Client: The target is the YdhG-like domain-containing protein from Leucobacter soli: MASKQPAMSPSDIPVDEVLDRATGPRRAEAEELLALHREVSGAAPVVWAGRIIGFGEYEYRYESGHGGRAPLLAFAPGPTRHTIYLSNDFSERWPDLMAALGRHRASKVCLYLTRLTGIDRDALRALLERSLADTLEEWG

My starting design is an 85-residue minibinder: NLERENEILKEFFEKIRELSGAEPDEETVDEMKFDVMMYMGKKAGKKLDKDILKDMVDMLKDYMPGVNPEEVKEIIKEFFEKLRQ

The two are predicted to dock like this:
């Protein structure tokens, strides 16, 4: 039997189980990220795809007519880093925020933080606020 | 339909895993899947173009270095074609 594939959908998995994936000092950091995402979104945390803590929800659709759901804001705590999911090209769109943020790595939609030590919380909050606004404008 | 998208995604990740030839740990594979799923949610209304193709190749290579980029591109094109059908 092939192993079960995660689906991009909300679940009843306890949030604490996902937070517990962050080990050592990252566990308390994951609680801080959860609180920040909750404050920015105004939404309760829900586990998506087994490992993602999401806040809010939107629907997307392909040209074919099929589609899916995704959280408005989301992050995934982990044993070696935190992954924060943000708007497309956030690092190019808001370079002043990225310059202020602190040590990080970024892809097109993922912000990776090994630790929150040295991370500018105002910059992080602003990134979340802008990502939320972008997603609501496109899909809201 | 959510079930159809999940089936297409499952097939896509199976092909990517087969291509890698490496045995990345389960957590690395899961992280890759989550990143792709979140990326696709943000790009769902868009046609495949060179920028999206580059983004996906780059994401997948981060998790499976050493894969042949041309083979990865072909799998991505097939994935987008299935999503458009």
């Amino acid at each position: 039997m092939a192993s079960k594939q995660p689906a991009m959908s909300p679940s009843d998995i306890p949030v604490d189980e996902v937070l517990d994936r962050a080990t050592g000092p990252r566990r308390a950091e994951a609680e801080e990220l959860l609180a920040l995402h909750r404050e920015v979104s105004g939404a309760a945390p829900v586990v998506w795809a087994g490992r993602i803590i999401g806040f809010g929800e939107y629907e997307y659709r392909y040209e074919s007519g099929h589609g899916g759901r995704a959280p408005l804001l989301a992050f995934a705590p982990g044993p070696t880093r935190h992954t924060i999911y943000l708007s497309n090209d956030f690092s190019e769109r808001w370079p002043d925020l990225m310059a202020a943020l602190g040590r990080h790595r970024a892809s097109k939609v993922c912000l990776y933080l090994t630790r929150l030590t040295g991370i500018d919380r105002d910059a992080l909050r602003a990134l979340l606020e802008r990502s939320l606004a972008d997603t609501l404008e496109e899909w809201g | 339909n959510l079930e159809r998208e999940n089936e297409i995604l499952k097939e896509f990740f199976e092909k990517i895993r087969e291509l890698s030839g490496a045995e990345p740990d389960e957590e690395t594979v899961d992280e890759m899947k989550f990143d792709v799923m979140m990326y696709m949610g943000k790009k769902a209304g868009k046609k495949l173009d060179k920028d999206i193709l580059k983004d996906m190749v780059d994401m997948l290579k981060d998790y499976m270095p050493g894969v042949n980029p041309e083979e990865v591109k072909e799998i991505i094109k097939e994935f987008f074609e299935k999503l458009r059908q």

How does it sit?

Consultant: Every structure and every shift in binding here is a model's prediction, not a measurement. Binder helix 2 lies across the target's strands and loops. Its F34 and M38 meet a hydrophobic patch around target I52 and Y85, while E27, D30 and E31 pair with target arginines. Helices 1 and 4 reach target Y62 and H66, and helix 3 reaches R105 and K108.

Client: Take K42E+K47H. Binder K42, in helix 2, rests against target L86, S87 and V109, and K47, in the following loop, against target E63.

Consultant: That is a large predicted loss, and the model cannot place the binder reliably. Removing positive charges near target D89 and E63 may be unfavorable, but either change could be responsible.

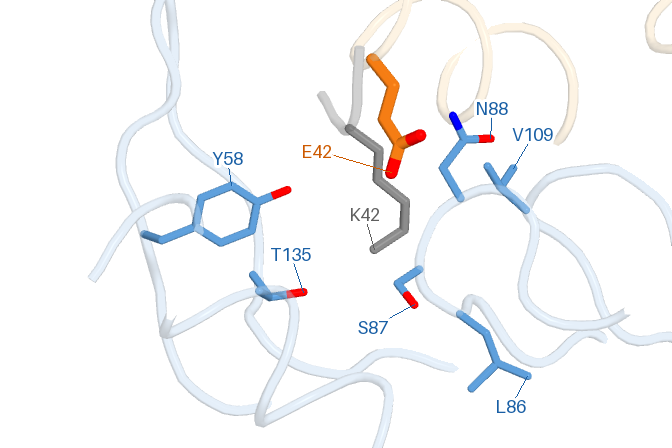
K42E near target L86, S87 and V109, with the old side chain gray, the new one orange and target residues blue. Only one of the repeated predictions is pictured each time, with dashes for its possible hydrogen bonds; the discussion ignores those that don't recur across predictions.

Client: What about E5Q+D55Y? E5, in helix 1, hydrogen-bonds to target Y60 and Y62, and D55, in helix 3, forms a salt bridge with target K108.

Consultant: Computed binding goes down, with no dependable pose. Tyrosine cannot keep that salt bridge and glutamine may accept hydrogen bonds less strongly, so both are plausible causes.

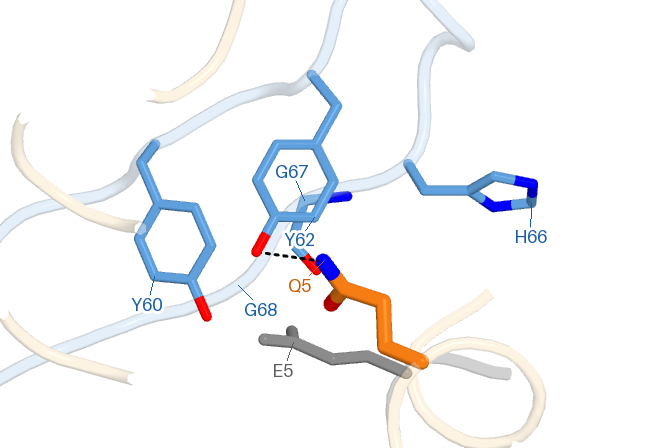
E5Q beside target Y60, Y62 and H66.

Client: And G41I+G45R? G41, in helix 2, makes a backbone hydrogen bond to target Y58, while loop residue G45 only grazes target R61 and W139.

Consultant: The predicted gain is large, and this candidate becomes the current lead. The binder shifts, setting I41 against target M8, Y58, Y60 and W139, and R45 against W139. Together the side chains probably cover an aromatic surface that the glycines leave bare.

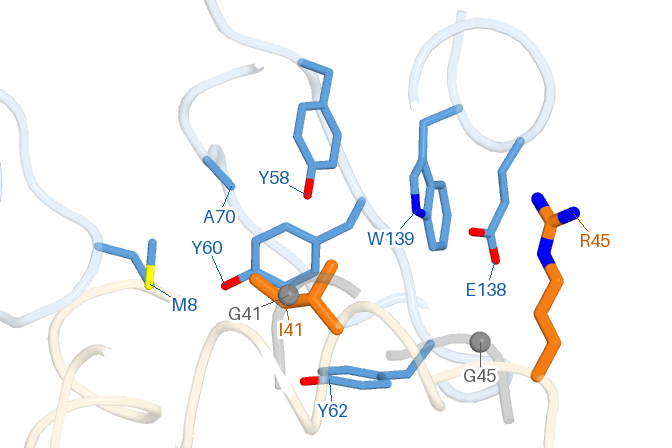
G41I+G45R among target M8, Y58, Y60 and W139.

Client: How about F34E+Y39D in helix 2? In the current lead, F34 contacts target M8, I52, P71 and Y85, and Y39 contacts target K108 and V109.

Consultant: The predicted effect is strongly negative, and the binder's placement becomes uncertain. Trading both rings for acids likely sacrifices too much nonpolar contact, though their shares are unknown.

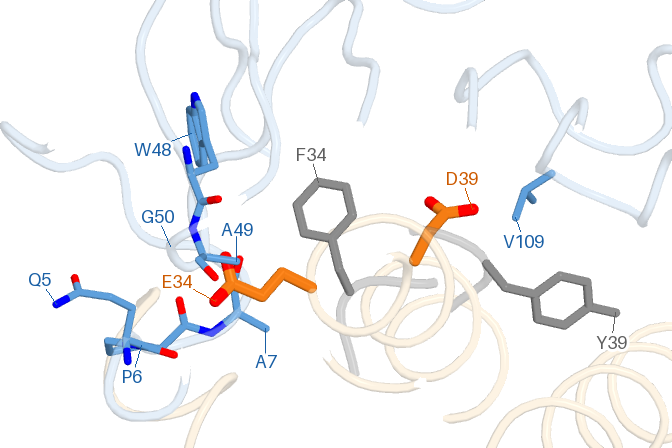
F34E+Y39D laid onto the earlier design's pose, near target P6, A49 and V109.

Client: What does K33R do? That helix 2 lysine just brushes target A7.

Consultant: It is expected to hurt. Arginine merely brushes target P6, and binder E26 and E27 lose contact with target S3 and R51. Other contacts appear, however, so the cause is unclear.

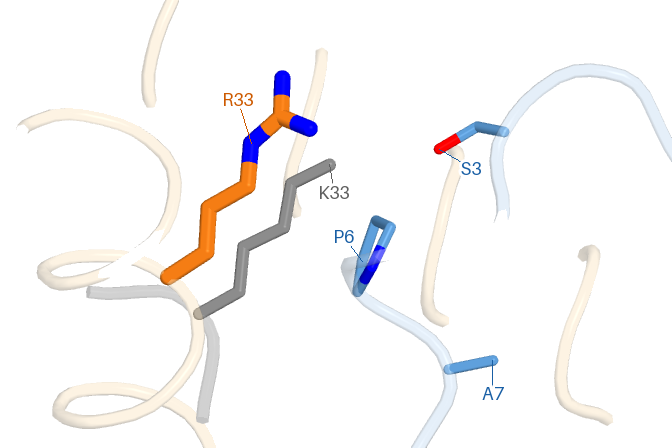
K33R near target S3, P6 and A7.

Client: Consider N1D+R84Y. N1 hardly reaches target H66 and G67. R84, in helix 4, leans on target Y62 and hydrogen-bonds to S64 through its backbone.

Consultant: Computed binding goes down. D1 stays marginal, and Y84 only skims target E63 and S64. Losing the arginine's hold on that loop may matter, although N1D could contribute.

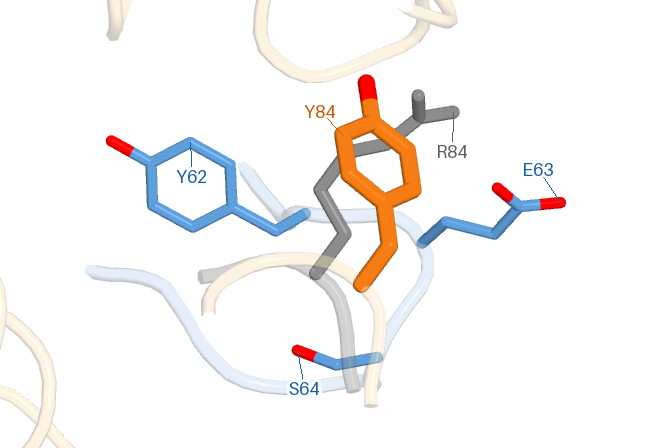
R84Y beside target Y62, E63 and S64.

Client: And M38F+R84D? M38 sits loosely by target M8, Y58, A70, P71 and Y85, while R84 has those Y62 and S64 contacts.

Consultant: This gives a predicted loss. F38 nestles against target M8, I52, P71 and Y85, but D84 has no lasting contact. An acid near target E63 may cost more than the ring offers, though neither change is isolated.

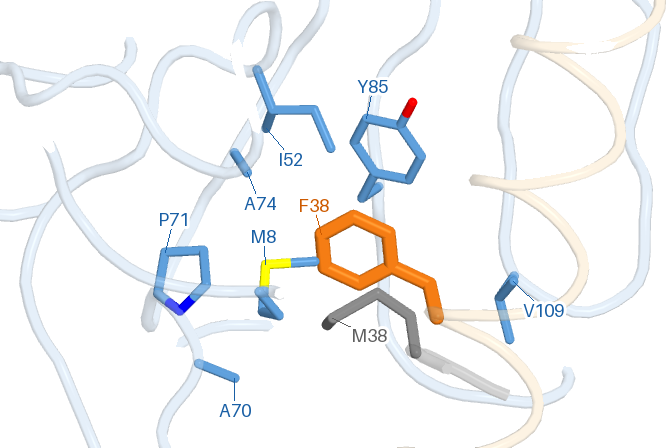
M38F among target M8, I52, P71 and Y85.

Client: What of E26H+K42W? E26, in helix 2, touches target S3, and K42 now lies on target N88 and hydrogen-bonds to T135.

Consultant: Computed binding stays about level. H26 comes away from the target, while W42 spreads over target S87, N88, V109, T135 and E138. The binder shifts, and its Y39 and A44 give up contacts, perhaps offsetting the added surface.

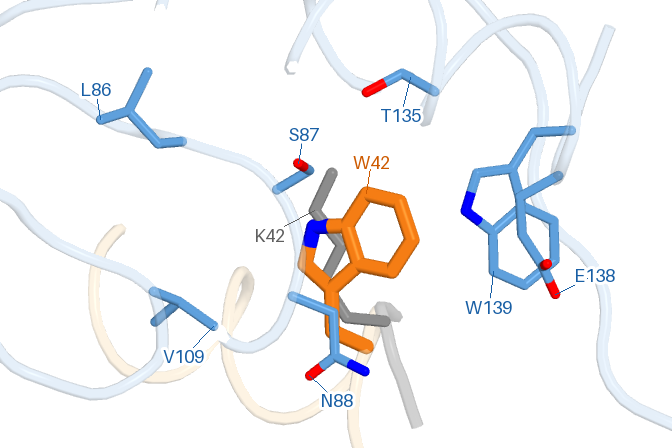
K42W near target S87, N88, V109, T135 and E138.

Client: How does F34M fare, given the ring's contacts with target M8, I52, P71 and Y85?

Consultant: The predicted effect is neutral, so the current lead stays. Methionine keeps target I52 and turns toward A49 and R51, suggesting that this spot does not require a ring.

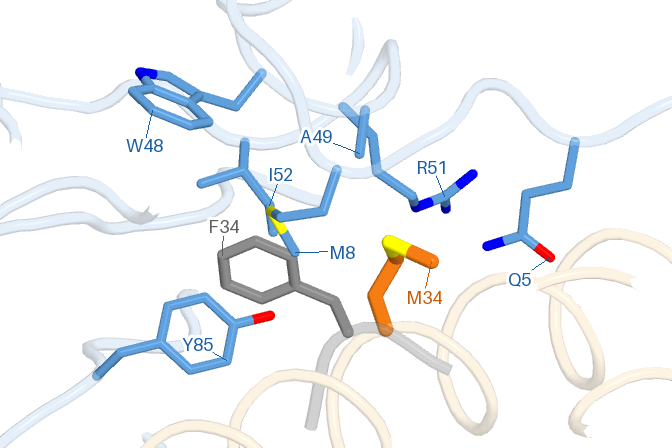
F34M near target A49, R51, I52 and Y85.

Client: Suppose K42Q replaces the lysine that touches target N88 and bonds to T135.

Consultant: That yields a predicted gain and is carried forward. Q42 lies against target S87 and N88 and hydrogen-bonds to the N88 backbone, while binder R45 gains a salt bridge with target E138. A neutral amide probably suits the loop's exposed polar groups.

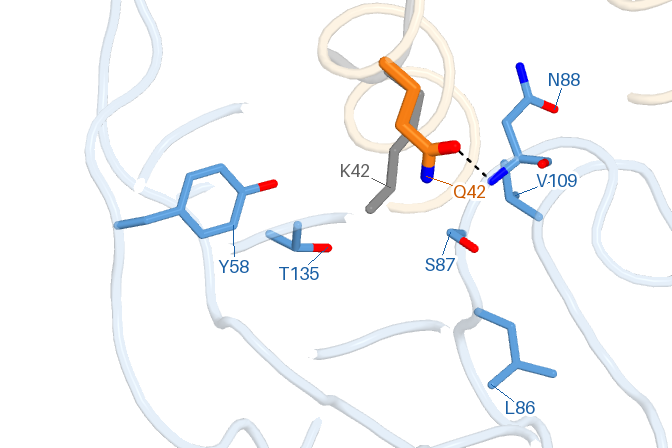
K42Q beside target S87, N88 and T135.

Client: What about L9T+E31W? L9, in helix 1, grazes target A7, and E31, in helix 2, forms a salt bridge with target R81.

Consultant: The pair is expected to hurt. T9 makes no stable contact, and W31 rests on target R51 instead. The missing charge pair is a likely cost, but threonine could also weaken the helix.

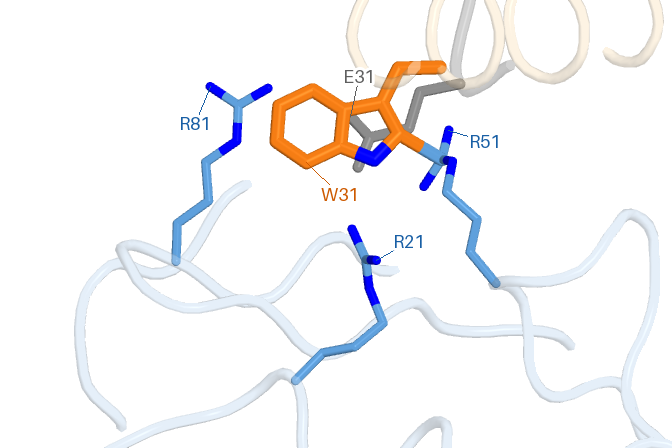
E31W near target R21, R51 and R81.

Client: And Q42L? The glutamine touches target S87 and N88 and bonds to the N88 backbone.

Consultant: Computed binding goes down sharply. Leucine reaches only target V109, the binder moves, and the bridge from its E31 to target R81 breaks. Leucine offers neither glutamine's hydrogen bond nor tryptophan's broad coverage, which may explain the result.

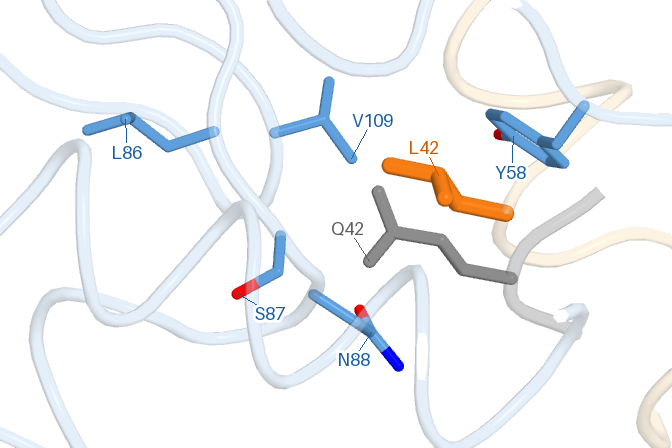
Q42L near target S87, N88 and V109.

Client: Take F34Y+Q85R. F34 still meets target M8, I52, P71 and Y85, and the binder's terminal Q85 makes backbone hydrogen bonds to target S64 and H66.

Consultant: The predicted effect is negative. Y34 moves toward target A49 and R51, bonding to the A49 backbone, and R85 keeps only the H66 bond. Binder M37 and I41 also lose contacts, so the cost may be spread out.

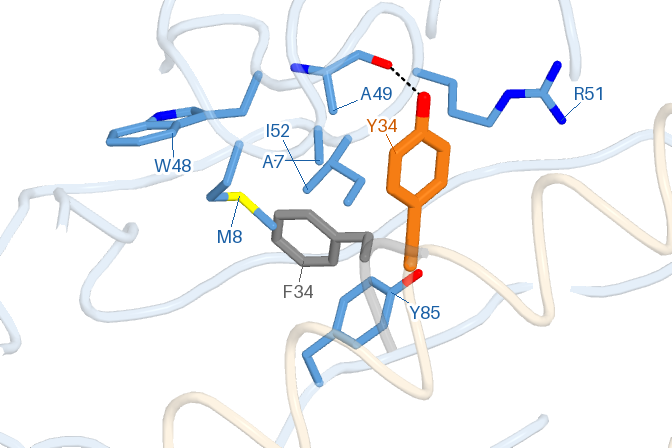
F34Y near target A49, R51, I52 and Y85.

Client: How about E26D+D30Y in helix 2? E26 skims the target's first few residues, while D30 hydrogen-bonds to target S3 and pairs with R51.

Consultant: I expect a loss from that pair. D26 has no steady partner, and Y30 leans on target R51 and bonds to the A49 backbone. Those contacts may not repay the lost salt bridge, though E26D could share the cost.

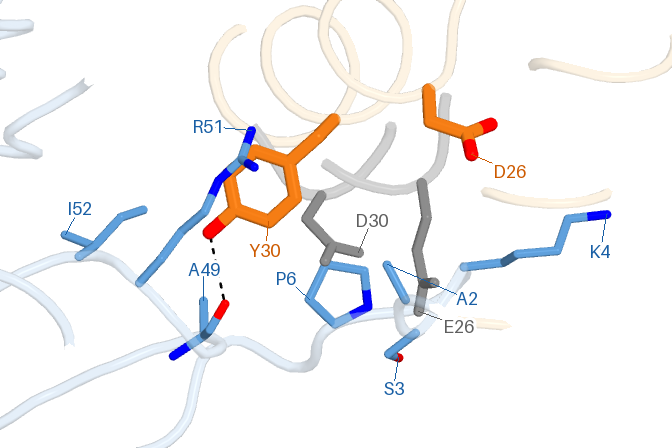
E26D+D30Y near target S3, A49 and R51.

Client: And V29M+F34M? V29, in helix 2, has no regular target contact, and F34 occupies its hydrophobic patch.

Consultant: Computed binding is essentially unchanged. M29 also stays off the target, while M34 touches target A49, I52 and Y85. Methionine again seems an adequate substitute.

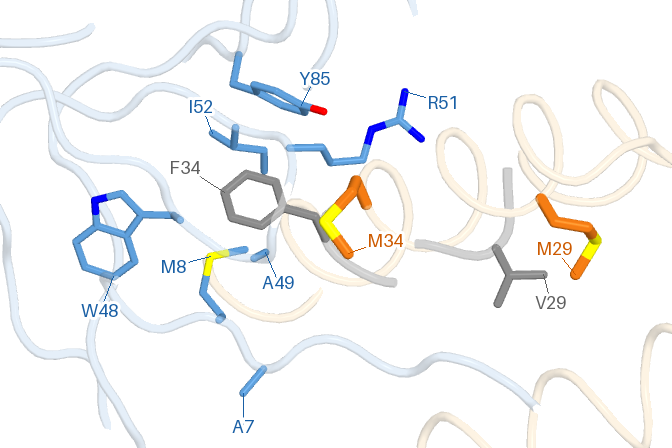
V29M+F34M with target A49, I52 and Y85.

Client: What happens with F34D, putting an acid where the ring meets target M8, I52, P71 and Y85?

Consultant: The prediction shows no real difference. D34 keeps contact with target I52, hydrogen-bonds to Q5 and forms a salt bridge with R51, which may compensate for the ring. That casts suspicion on Y39D in the earlier F34E+Y39D loss, although glutamate need not behave like aspartate.

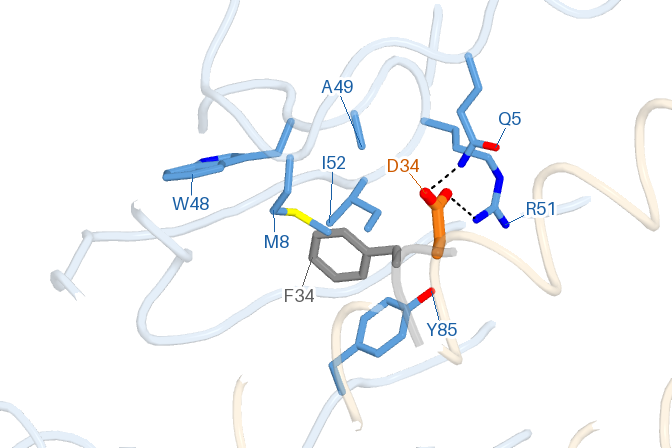
F34D near target Q5, R51 and I52.

Client: Consider M38F+D62F. M38 remains loose around target M8, P71 and Y85, and D62, in helix 3, scarcely reaches target R105 and S107.

Consultant: Computed binding goes up, making this the current lead. F38 fits against target M8, I52, P71, Y85 and V109, and F62 covers target R105, A106, S107 and Y112. Both rings plausibly fill underused space. Since M38F also appears in a losing pair, neither earns the credit alone.

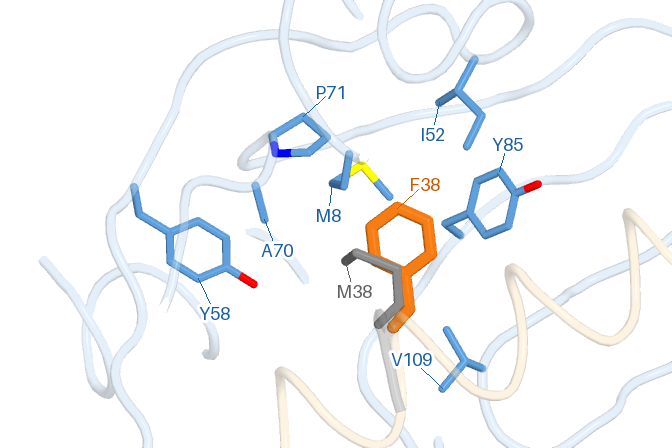
M38F among target M8, I52, P71, Y85 and V109.

Client: What about R4L+E27P? R4, in helix 1, now just brushes target H66, and E27, in helix 2, lies loosely near target R21, R51 and P79.

Consultant: There is a predicted loss. Neither new residue holds a contact, and binder R84 loses its backbone bond to target S64. Proline may disturb the helix, and removing an acid near arginines could add to the cost.

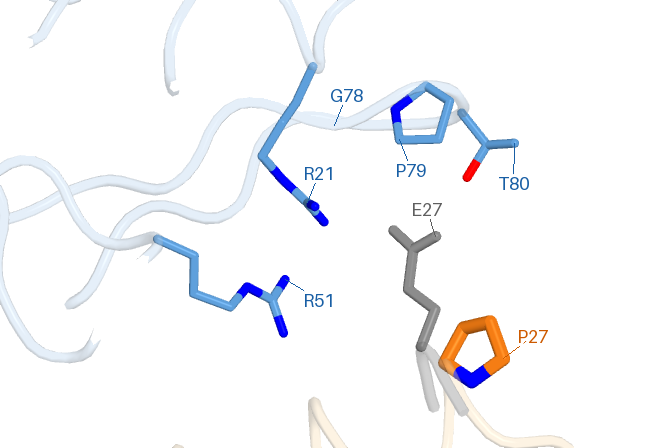
E27P near target R21, R51 and P79.

Client: Which design comes out best overall?

Consultant: The one carrying M38F+G41I+Q42, with the glutamine introduced by K42Q, together with G45R+D62F. It has a confidently modelled interface and a large predicted gain over the start: NLERENEILKEFFEKIRELSGAEPDEETVDEMKFDVMFYMIQKARKKLDKDILKDMVDMLKFYMPGVNPEEVKEIIKEFFEKLRQ

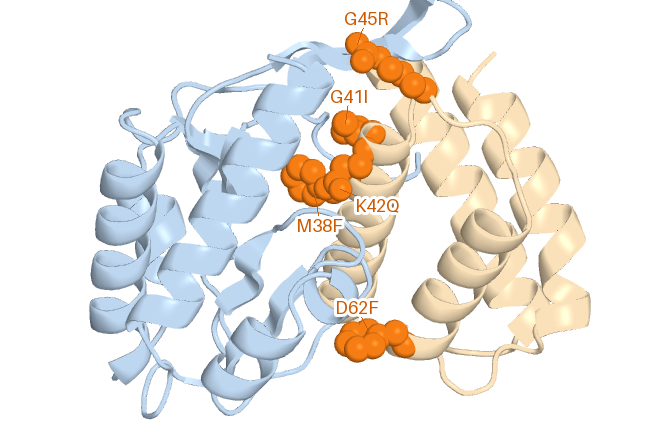
The whole final complex, with the target pale blue, the binder pale orange and side chains that differ from the start as orange spheres.

Client: So what does this target want from a binder?

Consultant: The predictions favor helix 2 as the main contact, with hydrophobic bulk at binder positions 38 and 41 facing target M8, I52, Y85, Y58 and Y60. They also favor arginine at 45 against target E138 and W139, and a ring at 62 beside target R105 and Y112. Those four changes arrive in pairs, so their individual worth is uncertain. The clearest single preference is glutamine at 42, bonding to the target's N88 loop. Position 34 is forgiving, accepting phenylalanine, methionine or aspartate about equally.

On evidence from paired changes, the predictions also favor keeping the binder's acids at 30, 31 and 55 opposite target R51, R81 and K108, along with binder Y39 and R84. They disfavor leucine at 42 and arginine at 33 and, less certainly, acids at 39, 42 or 84 and proline at 27.